# Designing a minibinder for a bacterial Smr domain-containing protein

The target, an Smr domain-containing protein: MTHRIPIEGTLDLHAFAPRDVRSVVEEYVTAAHAAGLHEIRLIHGRGKGIQRGIVQQALDRHPLVEQFWDAPDAHLGATVARLAGSQ

The starting binder: MVEILEEEEGRIRARLPRNDGGSAVLVGTREADDTVTLLLRVGAELYYMTSPVEDAPEENEDVIREVGVDFDAFAEVIRRAFLDQ

This is the structural model for those sequences.
Amino acid sequence: MTHRIPIEGTLDLHAFAPRDVRSVVEEYVTAAHAAGLHEIRLIHGRGKGIQRGIVQQALDRHPLVEQFWDAPDAHLGATVARLAGSQ
Amino acid sequence: MVEILEEEEGRIRARLPRNDGGSAVLVGTREADDTVTLLLRVGAELYYMTSPVEDAPEENEDVIREVGVDFDAFAEVIRRAFLDQ
């Protein structure tokens, strides 16, 4: 099974198997930075907080992420990240 | 030229040559159900592929060639990471 992931700044992580989410976040951040984006939104759902934790750990470790925070309008269901290089 | 960026049991991250002279980044993860999940970044494009691990080189050949990545390099990485040990 194959599909292209659009690099448009918002990614709905529900499309991926939970076990793949960390890798998807890692590579999406790199691709978004290469595309010149300064900020991204990752939609992971509120649920029990497991996916939010995985997403935010991946962002915290990623060298191209300057800062991340819970999206204020998503009730813990999405995370926003600011990427390195505001040019 | 193939460059292994990270390797651990059941997971590999590698840089693969593109047919046009650039490079792509492959991340492969072997799952408990004997499938492999592949993330392939080609420039600003990102692809998500899944296939049975033992068939992963053959099952993905057409896609790898279509996106312009050296198939022989891709297959060698898959065999090294998931099939030869």
């Amino acid at each position: 099974m194959t599909h292209r992931i659009p690099i448009e700044g918002t990614l709905d992580l529900h499309a991926f198997a939970p076990r793949d989410v960390r890798s998807v976040v890692e590579e999406y951040v790199t691709a978004a930075h290469a595309a010149g984006l300064h900020e991204i939104r990752l939609i992971h759902g509120r649920g029990k907080g497991i996916q939010r934790g995985i997403v935010q750990q991946a962002l915290d470790r990623h060298p191209l992420v300057e800062q991340f925070w819970d999206a204020p309008d998503a009730h813990l269901g999405a995370t926003v990240a600011r990427l390195a290089g505001s040019q | 030229m193939v460059e292994i960026l990270e390797e651990e049991e059941g997971r590999i991250r590698a840089r693969l040559p593109r047919n046009d002279g650039g490079s792509a980044v492959l991340v492969g993860t072997r799952e408990a159900d004997d499938t492999v999940t592949l993330l392939l970044r080609v420039g600003a494009e990102l692809y998500y592929m899944t296939s049975p691990v033992e068939d992963a080189p053959e099952e993905n050949e057409d896609v790898i060639r279509e996106v312009g990545v050296d198939f022989d390099a891709f297959a060698e990485v898959i065999r090294r990471a998931f099939l030869d040990q």

Every structure and outcome here is computed, so effects on binding are informed guesses, not measurements.

## The binder's sheet and its loops

Is binding lower or higher after swapping the binder's alanine 44 to valine and tyrosine 47 to phenylalanine? Neither; it is predicted to be essentially the same. Loop position 44 still rests on the target's Ala35, and the ring at 47 lies against target Arg4 without its hydroxyl. The starting design remains the incumbent.

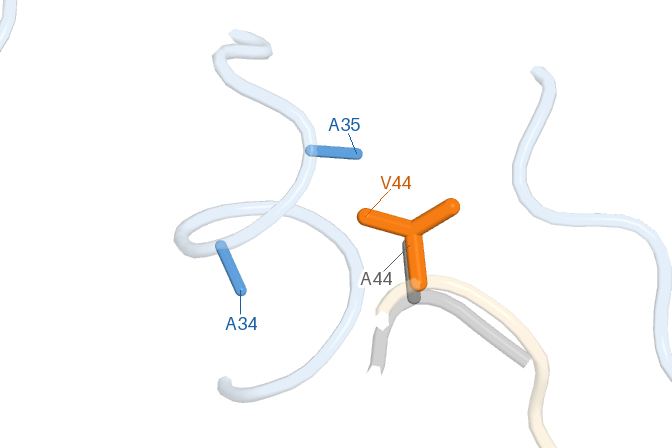
Alanine 44 to valine near target Ala34 and Ala35, with the old side chain gray, the new one orange and target residues blue. These views use one predicted model apiece and draw its polar contacts as dashes; a bond that most other predictions lack is treated as absent in the text.

Does leucine 39 to isoleucine undermine what the incumbent does well? No, it keeps pace in the prediction, and the incumbent stays. Both greasy side chains reach from the fourth strand to the target's helix at Ser23, Val24 and Glu27.

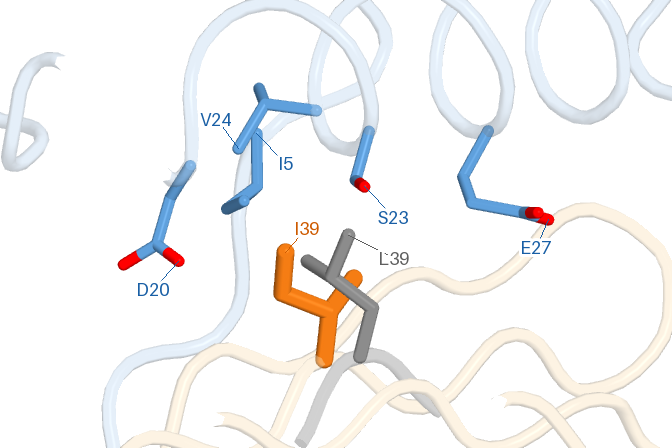
Leucine 39 to isoleucine, with target Ser23, Val24 and Glu27.

How would arginine 13 to lysine, with alanine 32 to proline, change the interaction? The pair is predicted to strengthen it, and this design becomes the incumbent. Lys13 preserves the salt bridge to target Glu27, while Pro32 grazes target Arg19, where alanine had no steady contact. Proline may stiffen its loop, but neither swap can be credited separately.

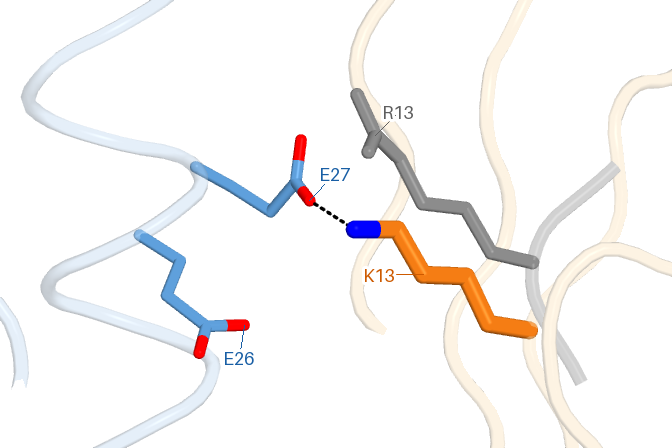
Arginine 13 to lysine, with target Glu26 and Glu27.

Would valine 42 to isoleucine be a step backward? No, it is a predicted step forward, and the swap is kept. Neither residue steadily touches the target, so contacts do not explain the gain. The extra carbon might support the strand beside the binder's Arg41.

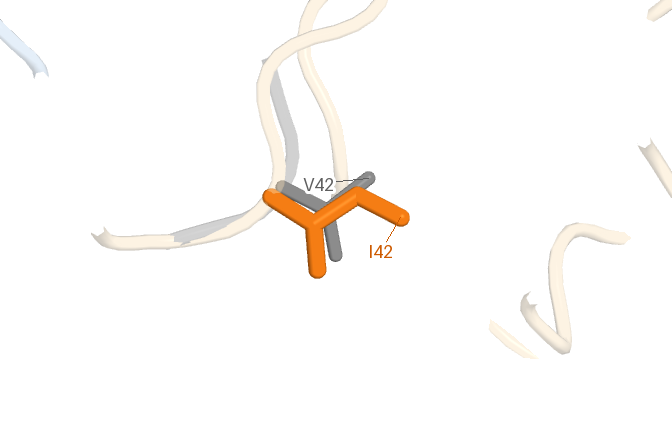
Valine 42 to isoleucine, with no target residue near enough to draw.

## Along the target's helix

With leucine 39 to tyrosine and alanine 44 to glutamate, would the complex be more or less stable? Far less stable, by prediction, so both are dropped. Tyr39 adds hydrogen bonds to target Ser23 and the Val24 backbone, but the binder's Thr37 stops packing against target Asp20. Glu44 keeps target Ala35 and loses Ala34. The ring may crowd the helix, or the charge may suit those alanines poorly.

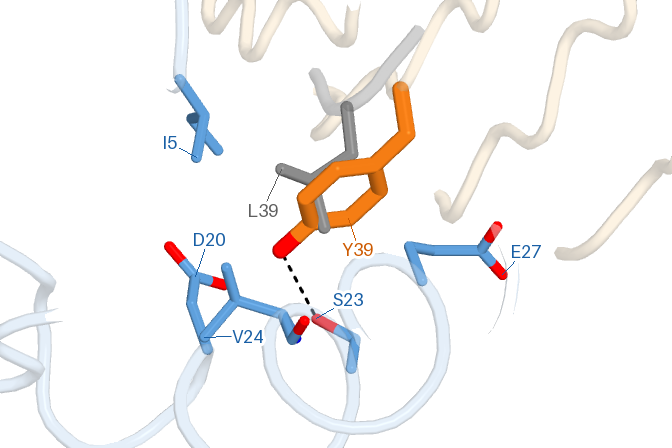
Leucine 39 to tyrosine, with target Asp20, Ser23, Val24 and Glu27.

Is binding lower or higher after arginine 11 to lysine and arginine 41 to serine? It is predicted to be much lower, and the incumbent holds. Arg11 hydrogen-bonds to target Ser23 and pairs with Glu26; lysine only brushes Ser23. Arg41 pairs with target Glu27 and lies across Thr30 and Ala31; serine hardly reaches Glu27. Either lost salt bridge could matter.

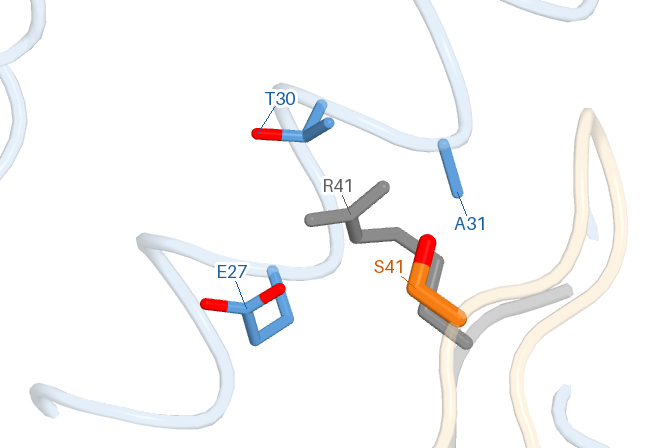
Arginine 41 to serine, with target Glu27, Thr30 and Ala31.

Do arginine 41 to lysine and threonine 50 to valine undermine the incumbent? Yes, severely in the model, and neither is kept. Lys41 retains target Ala31 but loses Thr30 and the Glu27 salt bridge, and the binder's Lys13 loses Glu27 too. Val50 keeps its backbone bond to target Met1 and adds packing there. New bonds to target Arg19 do not compensate. Positive charge alone seems insufficient at 41.

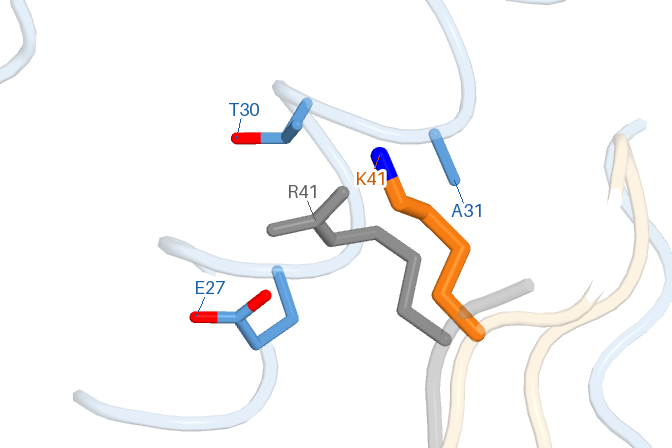
Arginine 41 to lysine, with target Glu27, Thr30 and Ala31.

How would alanine 44 to valine, with leucine 46 to glutamine, change the interaction? It is predicted to weaken greatly, with no reliable docking, so the incumbent stands. Leu46 sits against target Ile5, Glu27 and Tyr28, and its backbone bonds to Ile5. Since Val44 was tolerated earlier, the likelier cause is polar glutamine in this largely greasy pocket.

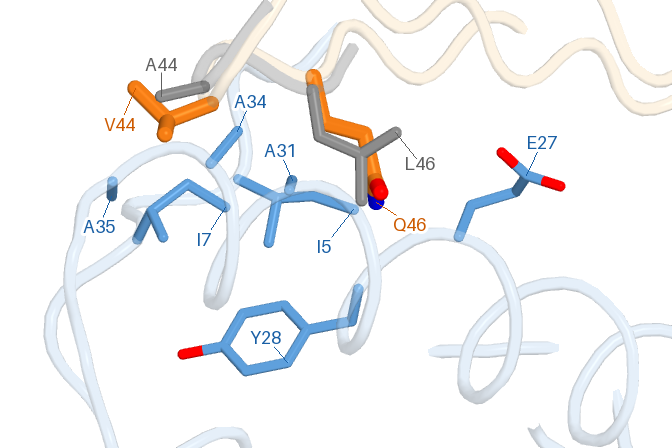
Leucine 46 to glutamine and alanine 44 to valine, laid onto the earlier design's pose, with target Ile5, Tyr28, Ala34 and Ala35.

## Around the target's Arg19 and Asp20

Would glutamate 31 to serine and alanine 44 to glycine be a step backward? No, the prediction is more like standing still, and the incumbent is unchanged. Ser31 trades a salt bridge to target Arg19 for a hydrogen bond and removes a negative charge near Asp20. Gly44 gives up target Ala34 and Ala35 and just skims Ile7. Gains and losses may cancel.

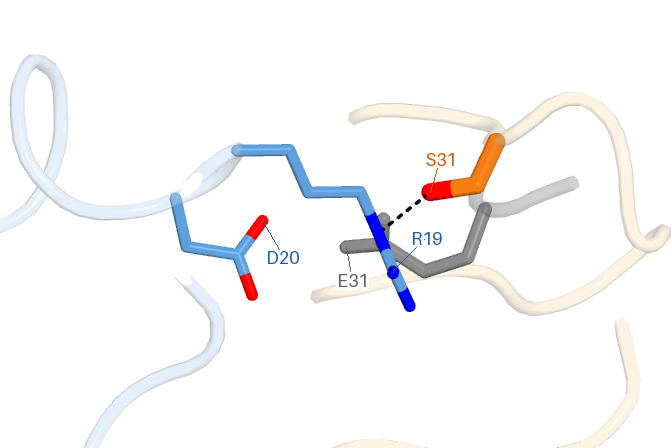
Glutamate 31 to serine, with target Arg19 and Asp20.

With threonine 37 to arginine and asparagine 60 to histidine, would the complex be more or less stable? Less stable, the model suggests, and both are set aside. Arg37 replaces threonine's hydrogen bond to target Asp20 with a salt bridge, but brings positive charge close to target Arg19, which may outweigh it. His60, like asparagine, only skims the start of the target chain.

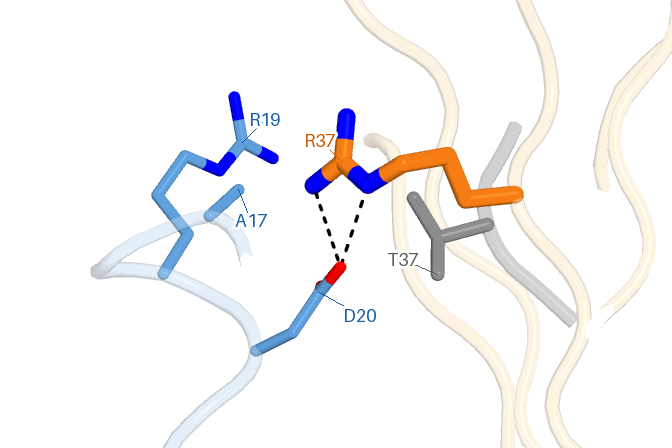
Threonine 37 to arginine, with target Ala17, Arg19 and Asp20.

## Beside the target's Ile5 and Tyr28

Is binding lower or higher after leucine 46 to phenylalanine? Much lower, as predicted here, so leucine stays. The backbone bond to target Ile5 and the packing against Ile5, Glu27 and Tyr28 all persist, leaving the drop unexplained by contacts. The broad, rigid ring probably fits the pocket less well.

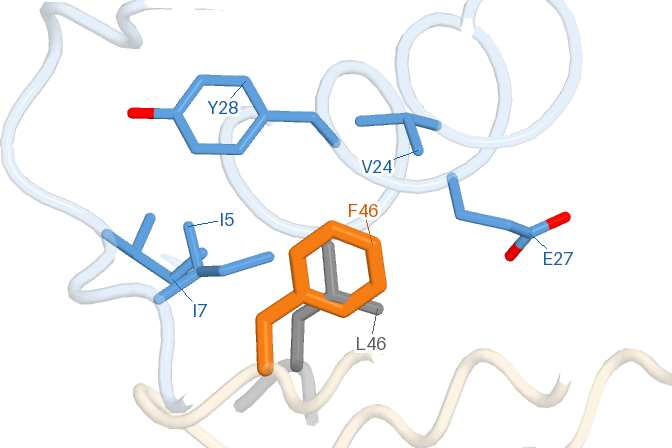
Leucine 46 to phenylalanine, with target Ile5, Glu27 and Tyr28.

Does arginine 41 to leucine, with leucine 46 to phenylalanine, undermine the incumbent? Yes, predicted binding falls steeply, and the design is discarded. Leu41 loses target Glu27 and Thr30, keeping only Ala31. Phe46 additionally reaches target Ile7, but the binder's Ala44 leaves the target's helix. Phe46 is already costly alone, so the share due to Leu41 is unclear.

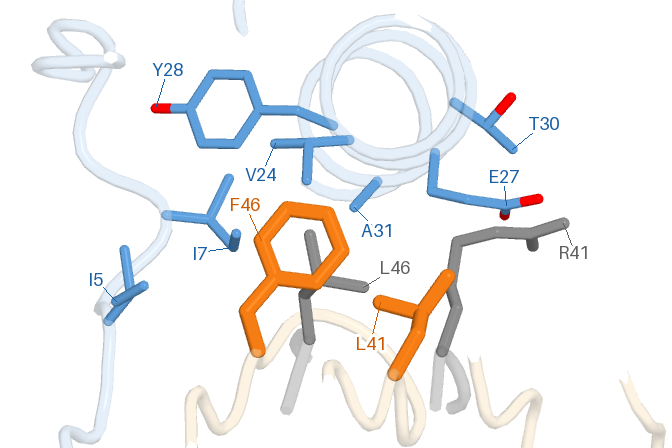
Leucine 46 to phenylalanine and arginine 41 to leucine, with target Ile5, Glu27, Tyr28 and Ala31.

## The binder's helices and outer strands

How would valine 63 to phenylalanine and phenylalanine 71 to valine change the interaction? They are expected to strengthen it, and this design takes over as incumbent. Phe63, in the first helix, meets target Thr2 as valine did, while position 71 has no steady target contact. Elsewhere, salt bridges form from binder Glu8 to target Arg22 and from binder Glu45 to target Arg4, though binder Arg11 also nears the like-charged Arg22. The swaps may jointly repack the binder and adjust how it sits.

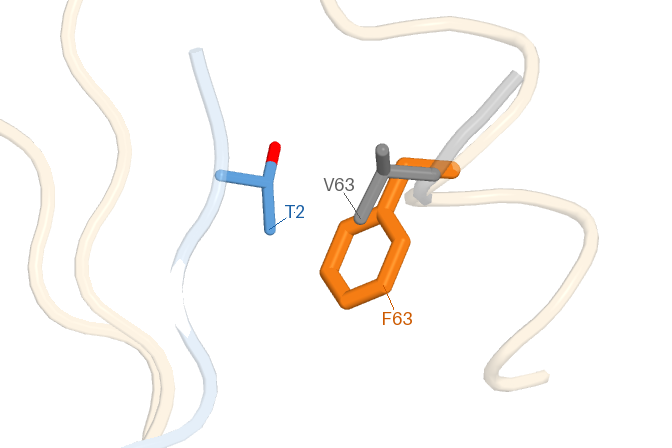
Valine 63 to phenylalanine, with target Thr2.

Would glutamate 8 to proline and arginine 30 to proline be a step backward? Yes, predicted binding worsens, and neither is adopted. Pro8 forfeits the salt bridge to target Arg22, and the binder's Arg11 loses target Glu26. Pro30 retains the backbone bond to target Arg19. Proline lacks a backbone NH, so either swap could also disturb its strand.

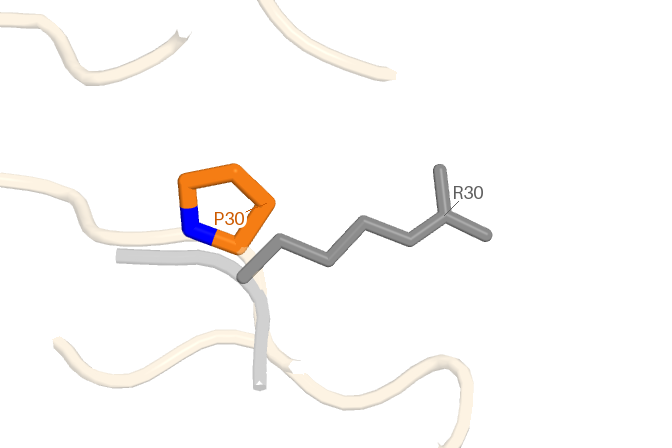
Arginine 30 to proline, with no target residue close enough to appear.

With proline 57 to isoleucine and glutamate 76 to arginine, would the complex be more or less stable? About equally stable in the model, so the incumbent remains. Both positions lie in the binder's helices, with no steady target contact before or after, which probably explains the tolerance.

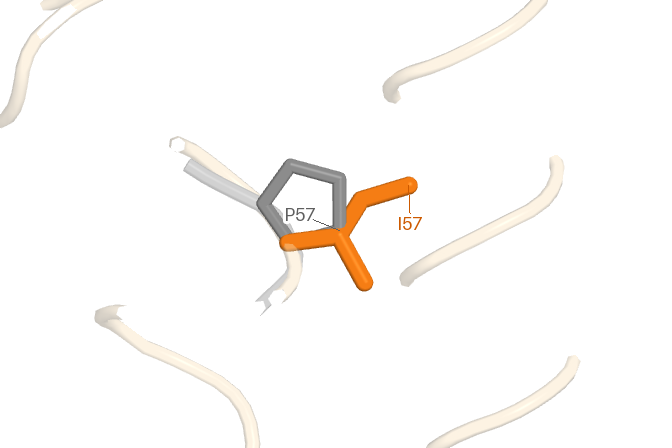
Proline 57 to isoleucine, with no target residue in drawing range.

## Across the binder's sheet

Is binding lower or higher after arginine 11 to glutamine and arginine 41 to tyrosine? Far lower by prediction, with no trustworthy placement on the target, so both arginines stay. Neutral side chains cannot reproduce the salt bridges to target Glu26 and Glu27, a plausible cause, though the two effects cannot be separated.

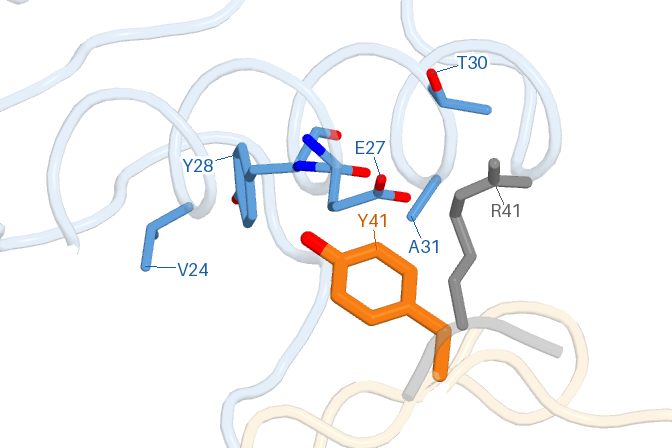
Arginine 41 to tyrosine, with target Glu27, Thr30 and Ala31.

Does threonine 50 to isoleucine undermine the incumbent? No, predicted binding holds level, and threonine is retained. The bond to target Met1 runs backbone to backbone and survives the swap. This tolerance also points to Lys41, more than Val50, as the earlier problem.

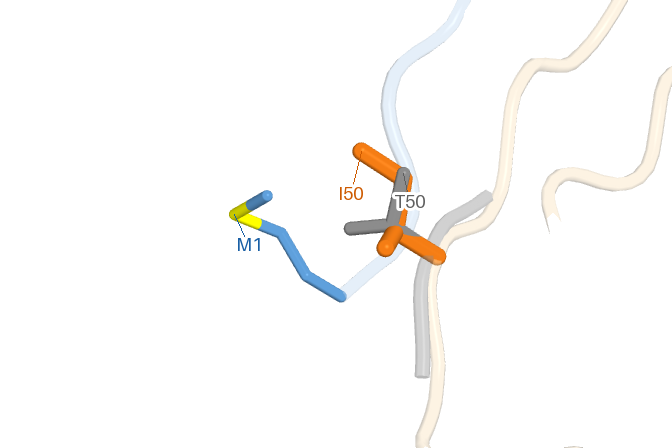
Threonine 50 to isoleucine, with target Met1.

How would arginine 41 to tyrosine, with leucine 46 to isoleucine, change the interaction? It is predicted to weaken sharply, and the incumbent stands. The model cannot place this design confidently, so its contacts are unknown. Tyrosine removes the charge that pairs with target Glu27, and isoleucine's branching may fit poorly beside target Ile5 and Tyr28.

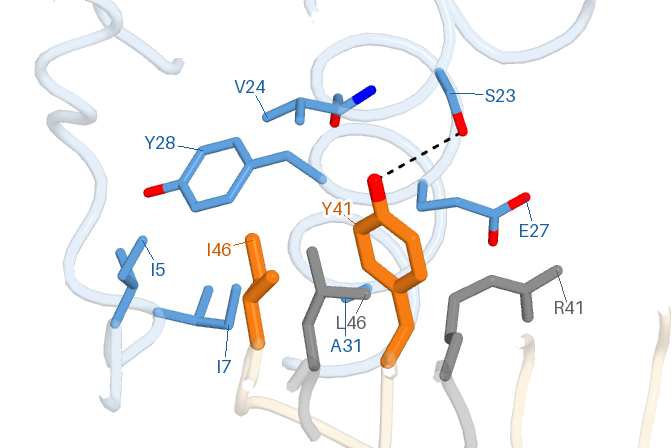
Leucine 46 to isoleucine and arginine 41 to tyrosine, with target Ile5, Glu27, Tyr28 and Ala31.

## What the target wants

The best design carries Lys13, Pro32, Ile42, Phe63 and Val71. Its interface is confidently modelled, and its predicted binding is far better than at the start.

Its sequence: MVEILEEEEGRIKARLPRNDGGSAVLVGTREPDDTVTLLLRIGAELYYMTSPVEDAPEENEDFIREVGVDVDAFAEVIRRAFLDQ

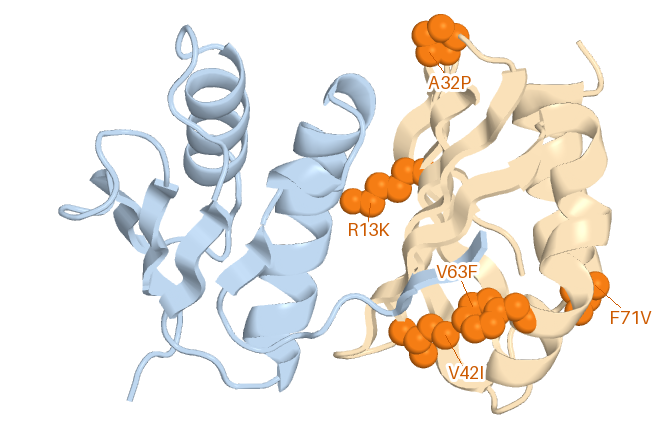
The final complex, with the target pale blue, the binder pale orange and the side chains that differ from the start as orange spheres.

The predictions favor a binder strand that pairs with the target's first strand, through backbone bonds from binder positions 46, 48 and 50 to target Ile5, His3 and Met1. Leucine suits 46, where phenylalanine is costly even alone. Binder Tyr48, never varied, covers target Ile5 and Phe16 and hydrogen-bonds to Asp20.

Along the target's helix, they favor positive charge facing Glu26 and Glu27, supplied by arginine at binder positions 11 and 41 and lysine at 13. Every design replacing Arg41 fares far worse in the model, though always with a second swap. Leucine or isoleucine serves at 39, a small polar threonine at 37, and small uncharged residues at 44. Binder Glu8 and Glu45 complement target Arg22 and Arg4.

The predictions argue against bulky or polar residues at 46 and, less firmly, against tyrosine at 39, added positive charge near target Arg19, and prolines within strands. Extra contacts alone do not ensure a predicted gain, while a swap with no target contact, such as Ile42, can bring one.